Mutating a minibinder against ADP-ribose pyrophosphatase

The binder covers a pair of strands near the N-terminus of ADP-ribose pyrophosphatase from Paracoccaceae, along with the neighbouring loops. This surface offers exposed backbone edges, aromatic rings and scattered charges. All structures and binding outcomes described here come from computation, with nothing measured.

Target sequence: MMANRVVVEHKINADTVYRFPESACLACLTEVGQIILVRQFRSVHDIETIELPGGKIMDGEAPAEAASREFMEETGLEASQPKHLFTLDMDLSVSIHKTHVFVAWATIPPHVSGRVVLISLGDALAKINCGAITHAPTVAAIERLASNKGAFTNS

Starting binder sequence: MSVIDLDELSDEEFEEFLRQHGVTPTVRRRQVGNRTIKDITNLPPDQTAEEVLAIIFGRAAAQ

This is the structural model for those sequences.
Amino acid sequence: MMANRVVVEHKINADTVYRFPESACLACLTEVGQIILVRQFRSVHDIETIELPGGKIMDGEAPAEAASREFMEETGLEASQPKHLFTLDMDLSVSIHKTHVFVAWATIPPHVSGRVVLISLGDALAKINCGAITHAPTVAAIERLASNKGAFTNS
Amino acid sequence: MSVIDLDELSDEEFEEFLRQHGVTPTVRRRQVGNRTIKDITNLPPDQTAEEVLAIIFGRAAAQ
Repeated sequence: MMANRVVVEHKINADTVYRFPESACLACLTEVGQIILVRQFRSVHDIETIELPGGKIMDGEAPAEAASREFMEETGLEASQPKHLFTLDMDLSVSIHKTHVFVAWATIPPHVSGRVVLISLGDALAKINCGAITHAPTVAAIERLASNKGAFTNS
Repeated sequence: MSVIDLDELSDEEFEEFLRQHGVTPTVRRRQVGNRTIKDITNLPPDQTAEEVLAIIFGRAAAQ
């Protein structure tokens, strides 16, 4: 007899909630007000994105520490001490997944990783408007910083 | 055709289901009131919450 392959459909329960590790990311600005972003490949979407540096918070790590660590790992740059900007719930229906967003400053050396993208907040807004930047924490950070630009520059 | 109720799987069986679909987290179930919470931890750096949710809520590709 041919092997029976059971086509597995699965049932989900509307009352079940999935909790994920929290994430932290860093909206880091240069002395001239450019935002420091990174190119990421996102397999779910099969595209390269432009996003804030960031990632999962490790056990025993504070969110600000995670933001700084991920920033250094992804850019090779040292940032100033992060200040909390806001925290997002990434989904309000079926999962618990918080992302903490911080702001900081960095000085750009003469040579940086090719993964790093440096753009003005105005150019970042243009990329949001045309759909080139779609990552929710990244969009939220750029919009907040652009609306409060005087509050975050040379303070 | 059989239908698998993901909530009837033990944590280890749910981990195996996820592994068969390409992600390898640790799963721990707990009950909070009338809600079941499945804590998804120890995802490798290259596996995301979005991938796990796609497997749970999307139909896996027919094989």

The binder's first and third strands pair with the target's backbone, and its second helix lies across the target's Y18 and F20. Each mutant is made from, and compared with, the best design so far, called the parent. Mutations always refer to the binder.

The first mutant, K38V, is predicted to bind about as strongly as the parent. Valine keeps the third strand's backbone hydrogen bonds to the target's V17 and R19 and still touches target Y18, though it loses target T16. Backbone pairing seems to matter more here than lysine's length or charge. The parent stays.

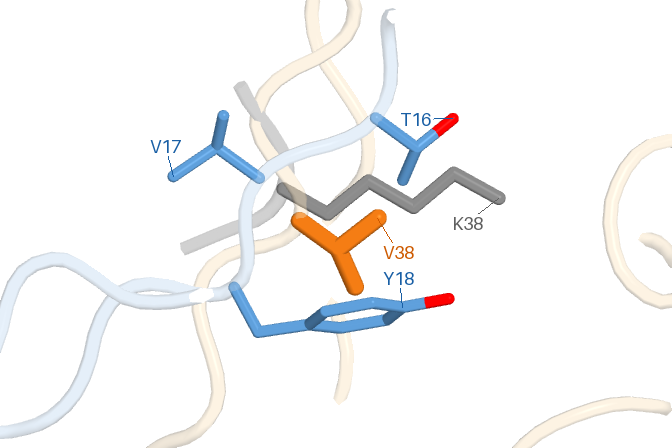
K38V beside the target's T16, V17 and Y18, with the old side chain gray, the new one orange and target residues blue. Here and below, any dashes link polar atoms that lie close in one sampled model; a bond that most other predictions lack is treated as absent in the text.

With I37L/Q63K, the modelled complex holds about as well as before. Leucine in the third strand rests against the target's V17 and R19, which isoleucine only grazed, while the C-terminal lysine finds no lasting partner. The closer contact brings no net gain, and neither mutation is kept.

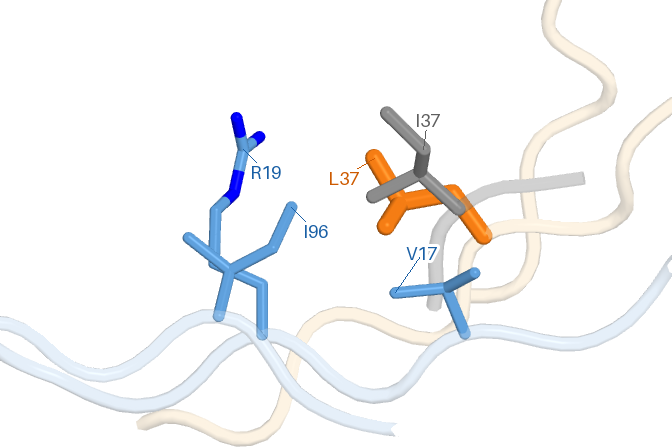
I37L with the target's V17, R19 and I96.

As for I40D/R59H, predicted binding suffers greatly, and the mutant cannot be placed reliably on the target. In the parent, I40 pairs with the backbone of target R19 and leans on target F20, whereas R59, in the tail, merely brushes target E9. A carboxylate against an aromatic ring is a plausible cause, though the mutations are not tested apart.

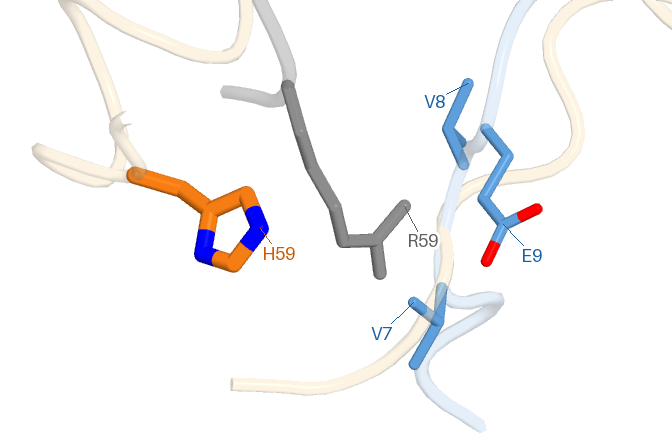
R59H laid onto the parent's pose, near the target's V7, V8 and E9.

The L43Y/F57R mutant is predicted to bind more strongly than the parent. In the loop before the second helix, leucine touched only the target's K56; tyrosine also reaches target F20 and P21 and makes a backbone hydrogen bond to K56. In the helix, arginine gives up phenylalanine's contacts with target I12 and Y18, keeps target V94 and forms a salt bridge with target D91. A broader ring and a complementary charge could each help, so the credit is shared. This mutant becomes the parent.

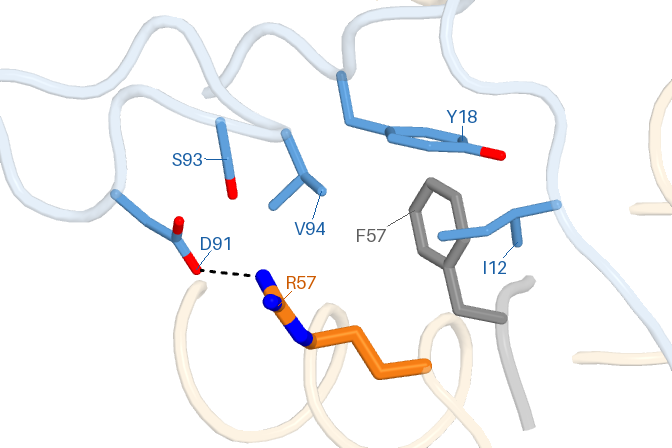
F57R among the target's I12, Y18, D91, S93 and V94.

With D5Y/P44D, the modelled complex weakens sharply, leaving no trustworthy pose. The parent's D5, in the first strand, lies against the target's K11, and its loop residue P44 makes a backbone hydrogen bond to target K56. Losing an acid beside a lysine could hurt, as could losing proline's restraint on the loop. Both mutations are dropped.

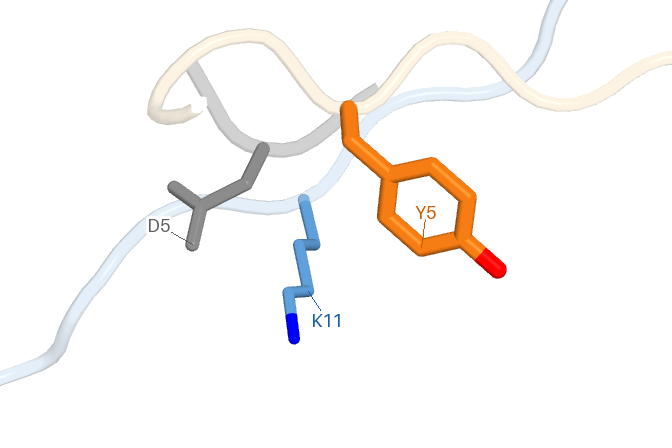
D5Y laid onto the parent's pose, next to the target's K11.

For A61R, predicted binding is essentially unaffected. Neither alanine nor arginine at this tail position holds a steady contact, and a backbone hydrogen bond from binder G58 to target H10 disappears without evident cost. The parent stays.

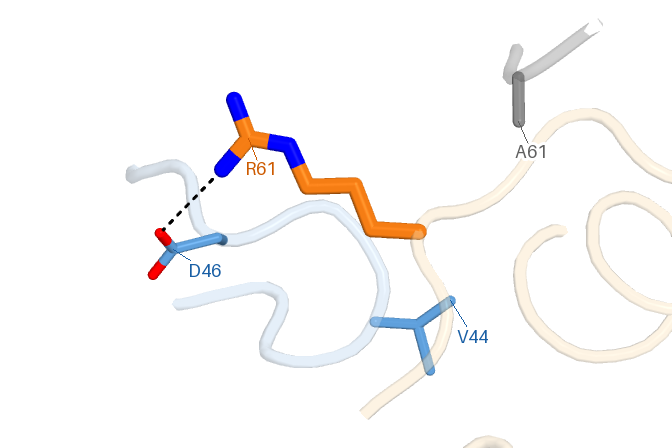
A61R near the target's V44 and D46, with the old binder laid onto the new pose.

The D7A/I37L mutant is predicted to bind far less strongly than the parent. D7, just past the first strand, hydrogen-bonds to the target's T16; alanine cannot, and only touches target N13. L37 meets target V17, while contacts shift elsewhere and binder I55 loses its backbone bond to target H10. Since I37L was tolerated in an earlier pair, suspicion falls on D7A, although no mutant isolates it.

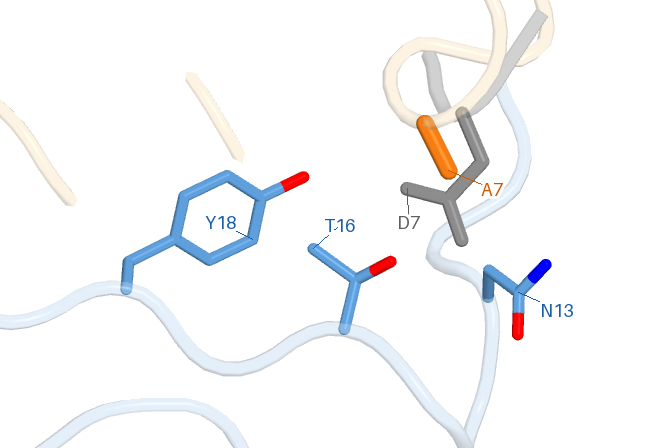
D7A with the target's N13, T16 and Y18.

With F17Q, the modelled complex weakens. F17, in the first helix, rests against the target's H10, which glutamine hardly reaches, and binder V3 loses its contact with that histidine too. The phenyl ring probably provides a snug nonpolar wall for H10 that a flexible amide cannot.

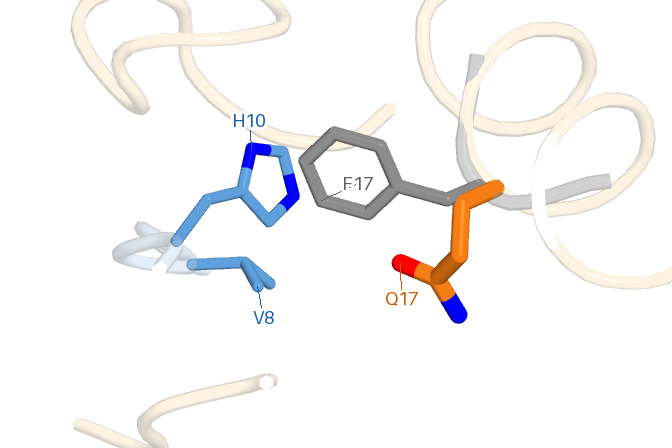
F17Q beside the target's V8 and H10.

Turning to V52A, predicted binding falls steeply, and no dependable pose emerges. V52 projects from the second helix onto the target's F20. Removing just two methyl groups likely leaves a gap at the ring, and may also loosen the binder's own core.

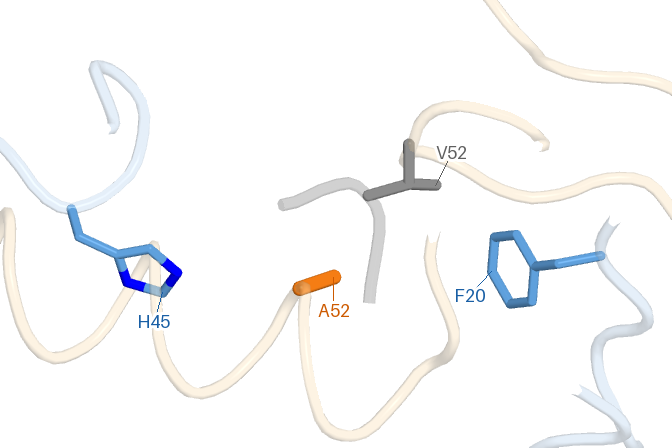
V52A laid onto the parent's pose, with the target's F20 and H45.

The K38V/Y43F mutant is predicted to bind less strongly than the parent. Valine again loses the target's T16, while phenylalanine keeps tyrosine's contacts with target F20, P21 and K56. Farther away, binder L6 loses its backbone bond to target K11. K38V alone was neutral in the starting design, which hints that the tyrosine hydroxyl matters, but the contacts show no role for it and the parent now differs.

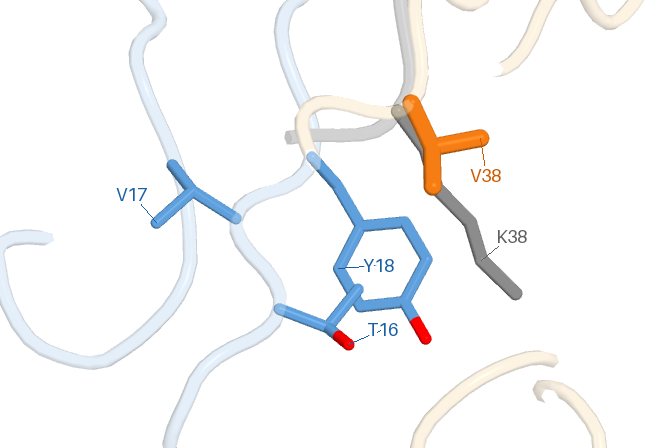
K38V with the target's T16, V17 and Y18.

With A54L/R57S, the modelled complex weakens. Both sit in the second helix. Leucine gains contact with the target's V44 and H45, where alanine barely reached the latter. Serine makes a backbone hydrogen bond to target H10 but gives up arginine's salt bridge to target D91 and its contact with target V94. The lost charge pair may outweigh the added packing, or the leucine may itself be unwelcome.

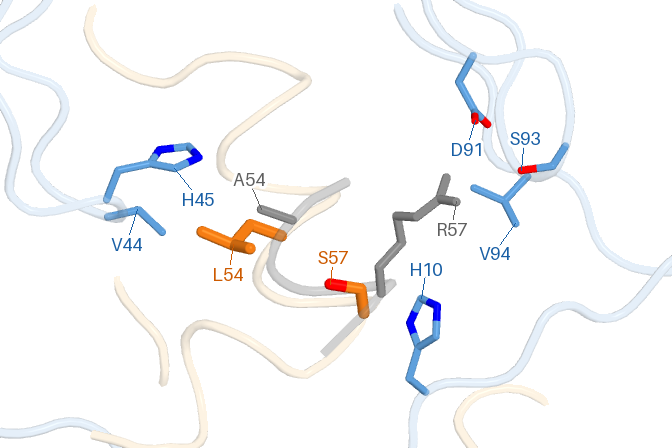
R57S and A54L with the target's H10, V44, H45, D91, S93 and V94.

In the case of E50M, predicted binding suffers. The glutamate, early in the second helix, only skims the target's H45, M90, H97 and H135, whereas methionine settles against M90. The contacts do not explain the loss, though an acid may suit these histidine-rich surroundings better.

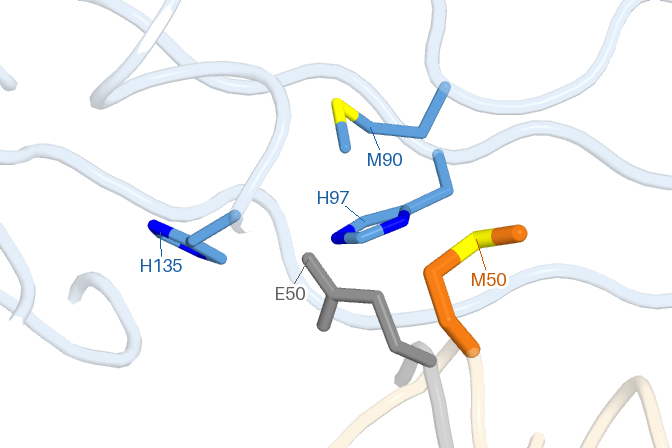
E50M near the target's M90, H97 and H135.

The T48E/A54I mutant is predicted to bind far less strongly than the parent, with no credible placement on the target. T48 lies just before the second helix, lightly touching the target's R42, and A54 lies near target H45. Threonine may cap the helix, and a branched isoleucine may crowd it. Both mutants that enlarge position 54 fare worse, but each carries a second mutation.

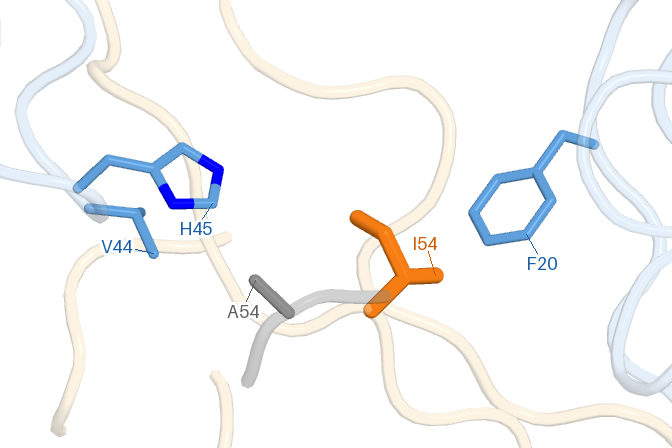
A54I laid onto the parent's pose, with the target's F20, V44 and H45.

With I55V, the modelled complex strengthens. Like isoleucine, valine in the second helix touches the target's V44 and makes a backbone hydrogen bond to target H10, while binder P44 loses its backbone bond to target K56. These contacts do not account for the gain; perhaps the shorter side chain lets the helix seat more comfortably. This mutant becomes the parent.

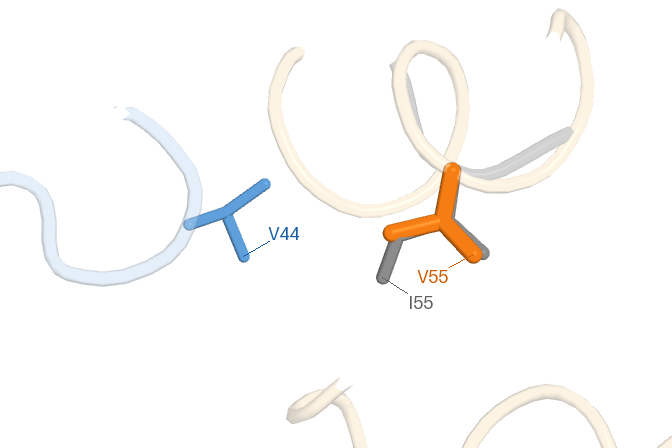
I55V next to the target's V44.

As for Y43K, predicted binding drops heavily, and the pose becomes uncertain. The tyrosine spanned the target's F20, P21 and K56. Lysine lacks its flat face and would bring a positive charge near that target lysine. Leucine and phenylalanine both allowed a defined pose here, so the site appears to prefer uncharged bulk.

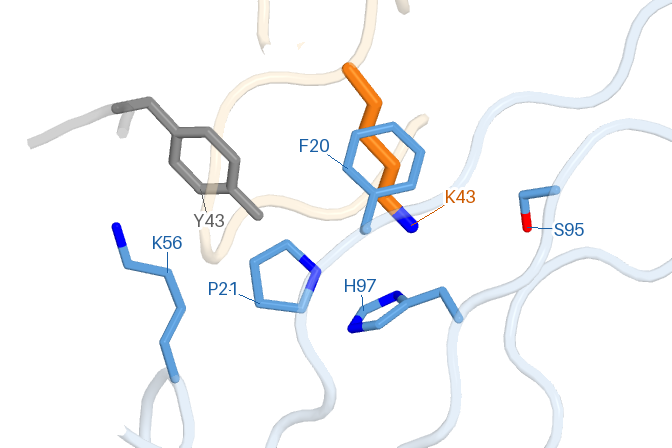
Y43K laid onto the parent's pose, with the target's F20, P21, K56, S95 and H97.

The F14Y/R35I mutant is predicted to bind far less strongly than the parent and yields no reliable complex. F14, in the first helix, contacts the target's Y18, and R35, in the third strand, lies along target V17. An added hydroxyl may be hard to bury, or isoleucine may be a poor substitute for arginine's long, charged chain; the pair cannot tell us which.

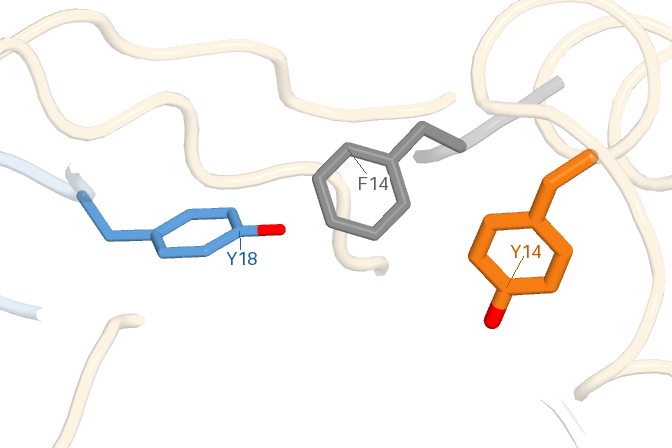
F14Y laid onto the parent's pose, beside the target's Y18.

With E50S, the modelled complex weakens. Glutamate grazed the target's H45 and H135, and serine grazes only H45. Elsewhere, binder R57 loses target V94, and binder A61 loses a backbone bond to target V44. Since a long nonpolar and a short polar replacement both fare worse, the negative charge may be what counts.

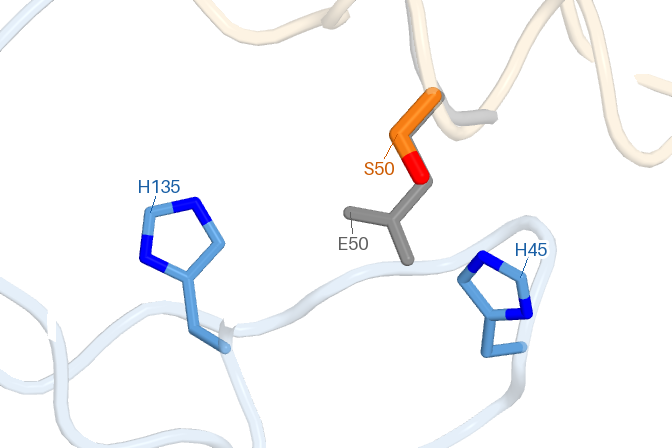
E50S near the target's H45 and H135.

The best design overall carries L43Y/I55V/F57R. It is predicted to bind far better than the starting design, with a confidently modelled interface.

Final binder sequence: MSVIDLDELSDEEFEEFLRQHGVTPTVRRRQVGNRTIKDITNYPPDQTAEEVLAVIRGRAAAQ

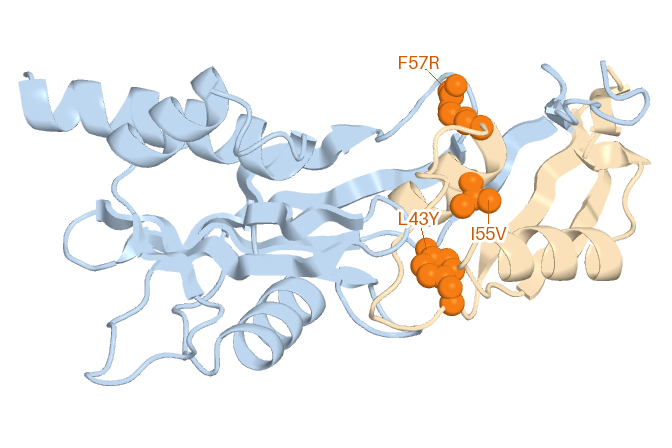
The final complex, with the target pale blue, the binder pale orange and the side chains that differ from the start as orange spheres.

The predictions favor a binder that pairs its strands with the target's backbone at E9 and K11 and at V17 and R19, then covers the nearby rings with hydrophobic side chains. Binder F17 serves target H10, and binder I40, Y43 and V52 gather around target F20. Valine is preferred to isoleucine at binder position 55, beside target V44, and glutamate is the best residue tried at position 50. Paired mutations suggest, less firmly, keeping an arginine at binder position 57 for target D91, an aspartate at 7 for target T16, a phenylalanine at 14 for target Y18 and a small residue at 54.

The predictions disfavor placing charges or leaving gaps against the target's F20, and replacing the ring beside its H10 with a flexible polar group. Binder positions 38, 61 and 63 appear more tolerant, but the substitutions tried there offer no expected gain.